Designing a nanobody against a LuxR family regulator

The target is a LuxR family transcriptional regulator from Nocardioides.

Target sequence: MTLAISEPRAHLPVRRLDRLSRRELEVLELIAEGFSNAAIAAELYVAGKTVETVCSNIFRKLELHPSDHVNRRVLAVLVLLRETAS

Starting nanobody, numbered sequentially along the chain: QVQLVESGGGVVQPGRSLRLSCAASGFTKYFSYVGWYRQAPGKQRELVARIRLSLNKINYADSVKGRFTISRDNSKNTMYLQMNSLKPEDTAVYYCAAAFMSMNKDVFNHWGQGTQVTVSS

All structures and binding outcomes here are computed predictions, and none has been measured in an assay.

The first variant changes S to A at position 54, in the binder's CDR2, and predicted affinity turns out higher than for the starting design. Serine lies against target E26 and L30 and hydrogen bonds to E29, whereas alanine keeps only the E26 contact. Elsewhere, binder L53 now meets target R22 and binder M101 meets E26, so the smaller side chain may let the loops settle more snugly. This variant becomes the reference, the best design so far, on which further mutations are made.

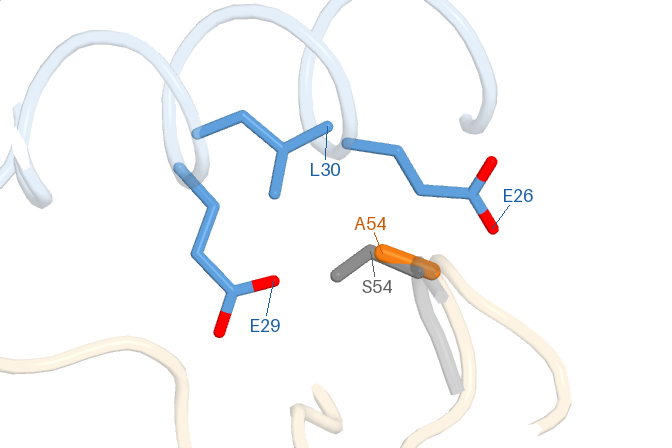
S to A at position 54, with the old side chain gray, the new one orange, and target E26, E29 and L30 blue. Dashes in these pictures mark polar contacts in a single prediction; a bond that most other predictions lack is treated as absent in the text.

When L to V at position 55 is modeled, the complex is strongly destabilized. This CDR2 leucine rests against target L30 and E43, but with valine the binder cannot be placed reliably. Valine is shorter and branches closer to the backbone, so it may fail to reach that surface.

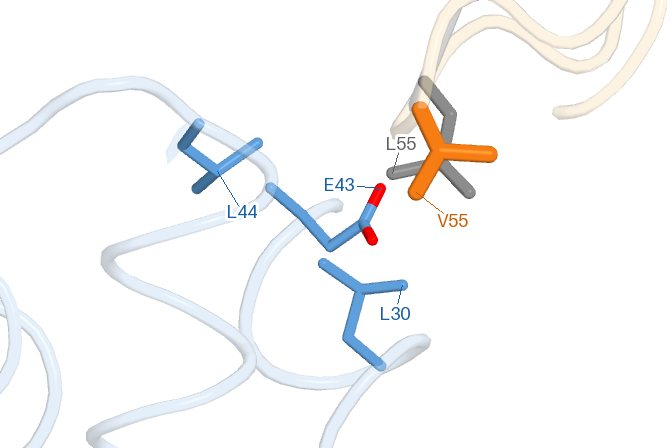
L to V at position 55, with target L30, E43 and L44.

For the binder carrying T to S at position 28, predicted association is strongly disfavored relative to the reference. This CDR1 threonine only grazes target R22, yet removing its methyl group leaves the binding arrangement uncertain. The contacts do not explain so large an effect.

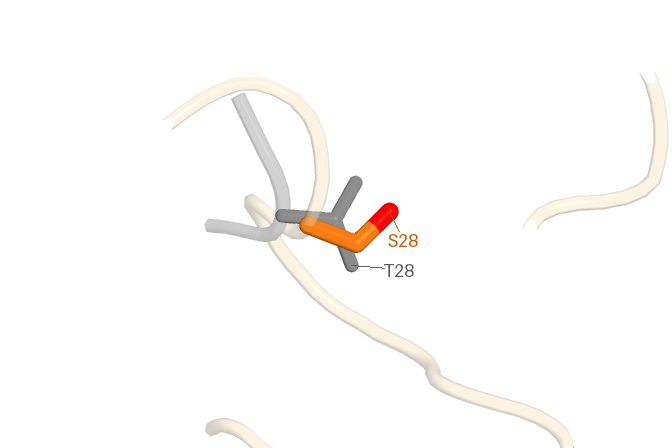
T to S at position 28, overlaid on the reference pose, with no target residue near enough to draw.

Predicted affinity following S to N at position 102, in CDR3, turns out much lower. Serine makes only marginal contact with target T84, and the asparagine variant has no well-defined placement. A larger side chain may be hard to accommodate in this loop, although the contacts give no clear cause.

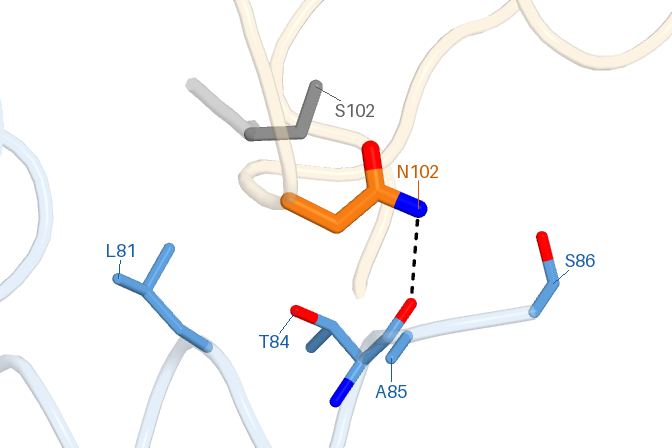
S to N at position 102, with target L81, T84, A85 and S86.

Modeling K to T at position 105 greatly destabilizes the complex. This CDR3 lysine lies along target E29 and E33 and forms a salt bridge with E33. With threonine, no dependable complex emerges, plausibly because a short, neutral side chain offers neither the reach nor the charge that suits this acidic patch.

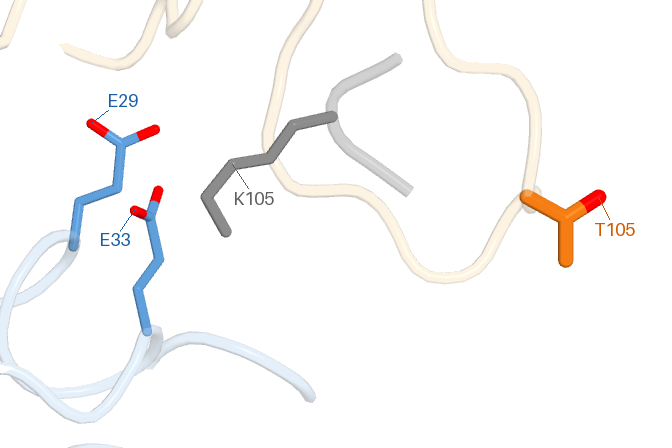
K to T at position 105, overlaid on the reference pose, with target E29 and E33.

With L to E at position 55, association is predicted to be far less favorable than for the reference. Leucine covers target L30 and E43, while the glutamate variant finds no convincing fit. A negative charge here would probably be repelled by E43 and would be costly to bury against nonpolar L30.

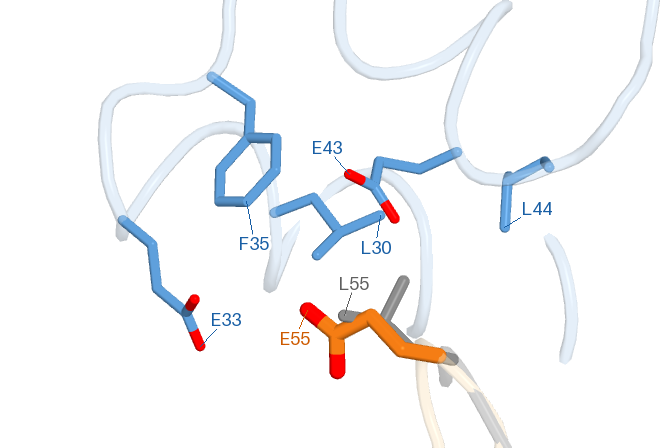
L to E at position 55, overlaid on the reference pose, with target L30, E33, F35, E43 and L44.

Following R to K at position 52, in CDR2, computed affinity comes out higher. Arginine forms salt bridges with target E29 and E33, and so does lysine, so the contacts alone do not account for the gain. Lysine's compact charged tip may fit more easily between the glutamates. The reference now carries A54 and K52.

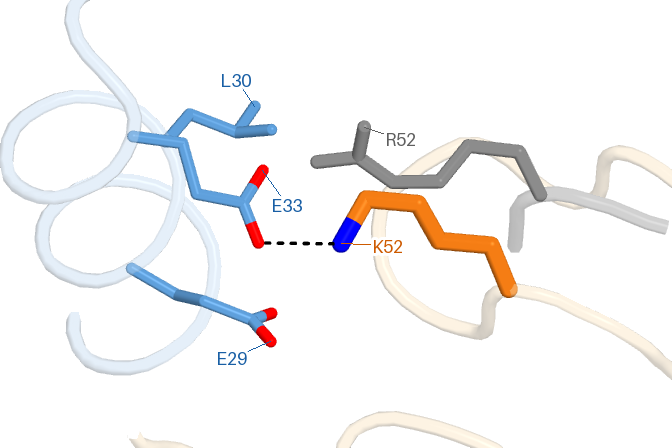
R to K at position 52, with target E29, L30 and E33.

When S to N at position 32 is modeled, the complex becomes much less stable. This CDR1 serine hydrogen bonds to target E29, and with asparagine the binder's position is unresolved. Asparagine can also donate hydrogen bonds, but its longer side chain may put the donor in the wrong place.

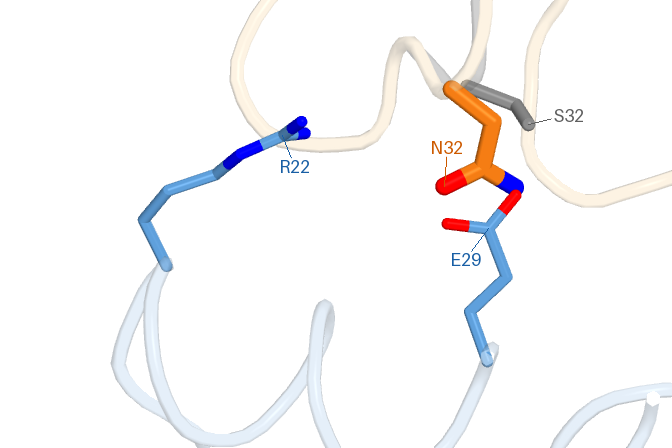
S to N at position 32, overlaid on the reference pose, with target R22 and E29.

For the variant with L to D at position 53, computed association is heavily disfavored. This CDR2 leucine leans on target R22. Aspartate might seem a natural partner for arginine, but no reliable arrangement results. The contact may depend more on leucine's shape and nonpolar surface than on an opportunity to pair charges.

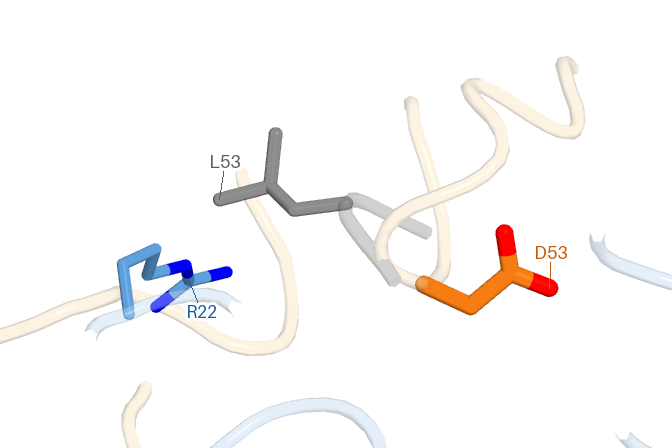
L to D at position 53, overlaid on the reference pose, with target R22.

Expected affinity after L to F at position 55 is far lower. Leucine's fit against target L30 and E43 gives way to an uncertain placement, even though phenylalanine is also hydrophobic. Together with the valine and glutamate variants, this suggests that the site selects for leucine's size and shape as well as its chemistry.

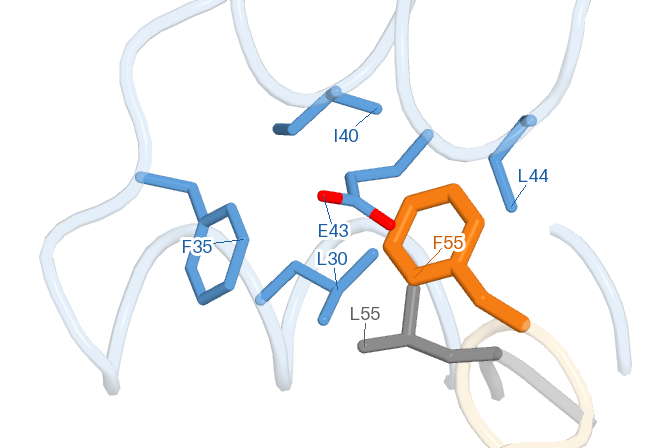
L to F at position 55, overlaid on the reference pose, with target L30, F35, I40, E43 and L44.

Introducing L to F at position 53 sharply destabilizes the modeled complex. Leucine sits against target R22, and although an aromatic ring can stack on arginine, this variant yields no trustworthy binding geometry. The rigid ring may be too bulky for this part of CDR2.

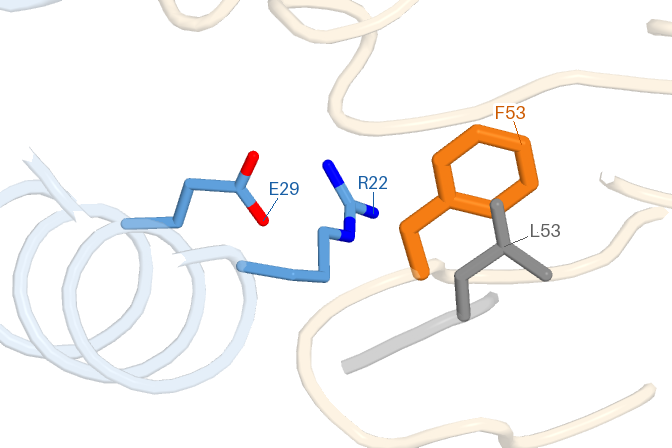
L to F at position 53, with target R22 and E29.

For the binder carrying Y to W at position 30, predicted association falls far behind the reference. This CDR1 tyrosine nestles against target L17 and L25 and hydrogen bonds to both the side chain and the backbone of D18. With tryptophan, the binder has no clear position. The larger ring system lacks the hydroxyl and probably cannot reproduce those bonds.

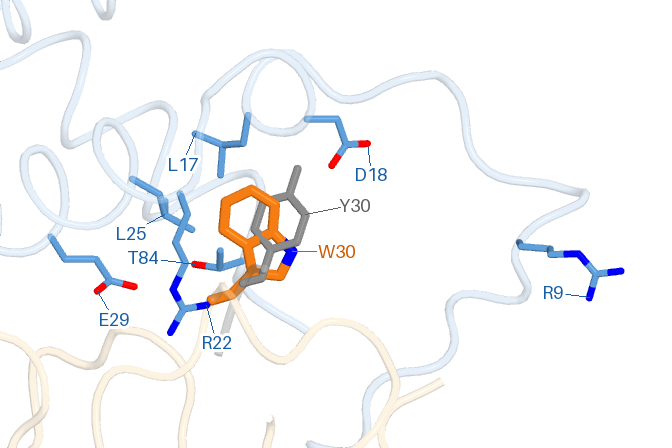
Y to W at position 30, with target residues including L17, D18, R22 and L25.

Computed affinity following S to F at position 102 turns out much lower. Serine only brushes target L3 and T84, whereas phenylalanine presses against I5, L28, E29, A32 and L80. However, the binder shifts: its Y30 loses the hydrogen bond to the target D18 backbone, its M103 leaves L81, and its K105 no longer lies against E33. The new hydrophobic contacts apparently do not repay the disruption of existing ones.

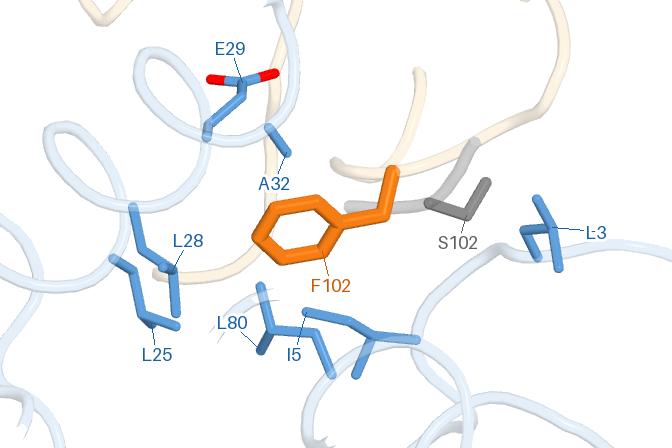
S to F at position 102, with target L3, I5, L25, L28, E29, A32 and L80.

When N to D at position 109 is modeled, the complex is severely destabilized. This CDR3 asparagine scarcely reaches target A4, yet the aspartate variant cannot be positioned with any certainty. The local contacts do not explain this, though added negative charge may be unwelcome on a binder facing an acidic surface.

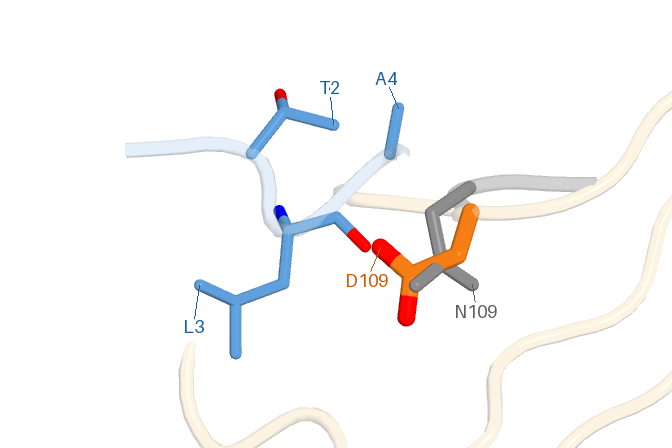
N to D at position 109, overlaid on the reference pose, with target T2, L3 and A4.

With F to I at position 31, in CDR1, predicted association is favored over the reference. Both residues hydrogen bond to target R22 through their own backbone, so no new contact at this position explains the gain. Isoleucine may support the loop's bound shape better. I31 joins K52 and A54 in the reference.

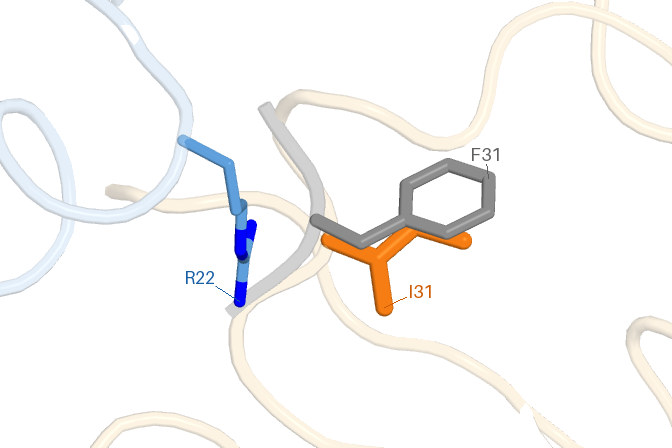
F to I at position 31, with target R22.

Predicted affinity after M to F at position 101 is lower. This CDR3 methionine lies across target L25 and E29. Phenylalanine keeps E29 and reaches A32, E33, L80 and L81, but gives up L25. Binder K29 also loses touch with L25, and the salt bridges from binder K52 to target E29 and from binder K57 to target E43 disappear. Flexible methionine seems to fill this space with less disturbance to the rest of the interface.

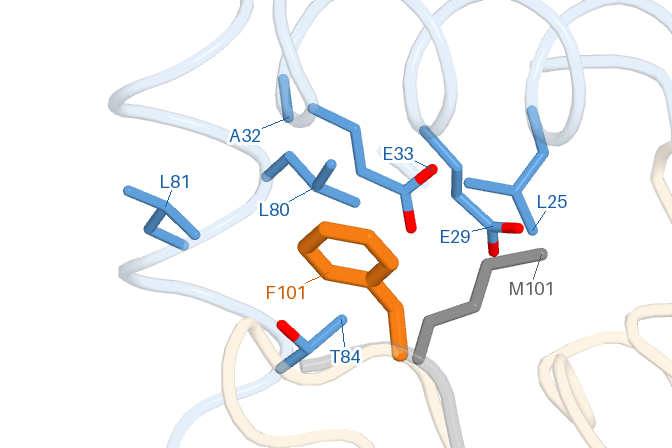
M to F at position 101, with target L25, E29, A32, E33, L80, L81 and T84.

Modeling Y to F at position 30 leaves the complex far less stable. In the current reference, tyrosine contacts target R15, L17 and L25 and hydrogen bonds to D18. Phenylalanine removes only the hydroxyl, yet no credible binding arrangement remains. Read alongside the tryptophan variant, this points to the bonds with D18 as an important anchor.

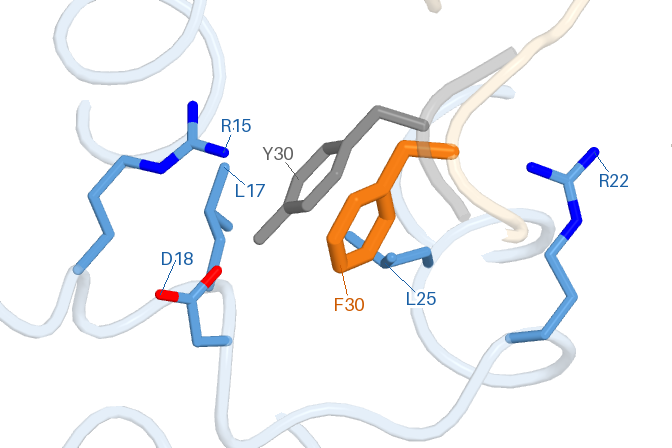
Y to F at position 30, overlaid on the reference pose, with target R15, L17, D18, R22 and L25.

For L to F at position 53, now on the reference containing I31, predicted association is strongly disfavored. Here leucine and phenylalanine alike only skim target R22 and E26, so the contacts do not explain the loss. Since aspartate also fares poorly, leucine may matter for the shape of CDR2 itself.

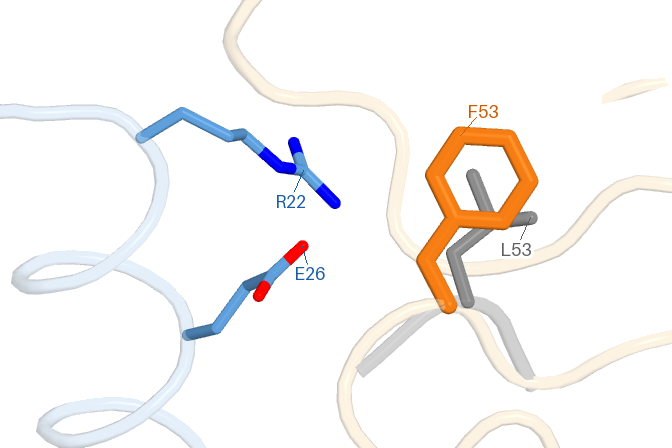
L to F at position 53, with target R22 and E26.

The best design overall combines S to A at position 54, R to K at position 52 and F to I at position 31. It is predicted to bind far better than the starting design, and its interface is modeled with confidence.

Final sequence: QVQLVESGGGVVQPGRSLRLSCAASGFTKYISYVGWYRQAPGKQRELVARIKLALNKINYADSVKGRFTISRDNSKNTMYLQMNSLKPEDTAVYYCAAAFMSMNKDVFNHWGQGTQVTVSS

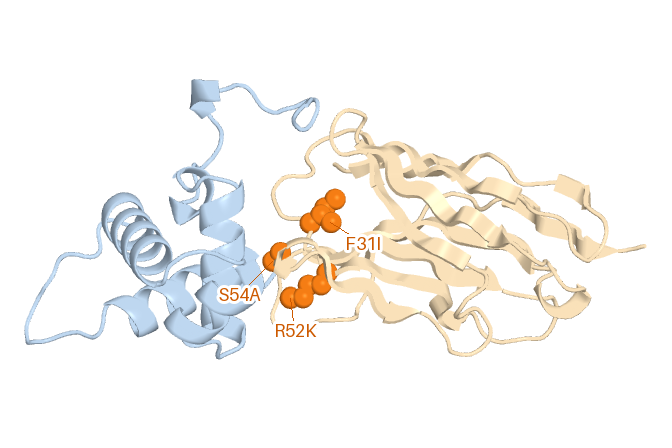
The final complex, with the target pale blue, the binder pale orange and the side chains that differ from the start as orange spheres.

Against this target, the predictions favor a binder that meets the acidic helical surface with positive charge. Binder K52 pairs with target E29 and E33, and binder K57 with E43, while binder K105 lies against E33. Lysine is preferred to arginine at position 52 and to threonine at 105. In CDR1, they favor precise hydrogen bonding: tyrosine at 30 for target D18, and serine at 32 for target E29. Binder K29 bonds to the backbone of target D18 and L20, and the backbones of binder K29 and I31 hold target R22.

Around these polar contacts, the predictions favor nonpolar side chains of moderate or small size: alanine at 54 against target E26 and L30, leucine at 55 against L30 and E43, and methionine at 101 against L25 and E29. Binder M103 contacts target L81, although, like K29 and K57, it is not tested by mutation.

The predictions argue against phenylalanine at binder positions 31, 53, 55, 101 and 102, against acidic residues at 53, 55 and 109, and against losing the hydroxyl of Y30. They also favor keeping binder T28, L53, S102 and N109, which make little contact with the target yet tolerate none of the replacements tried.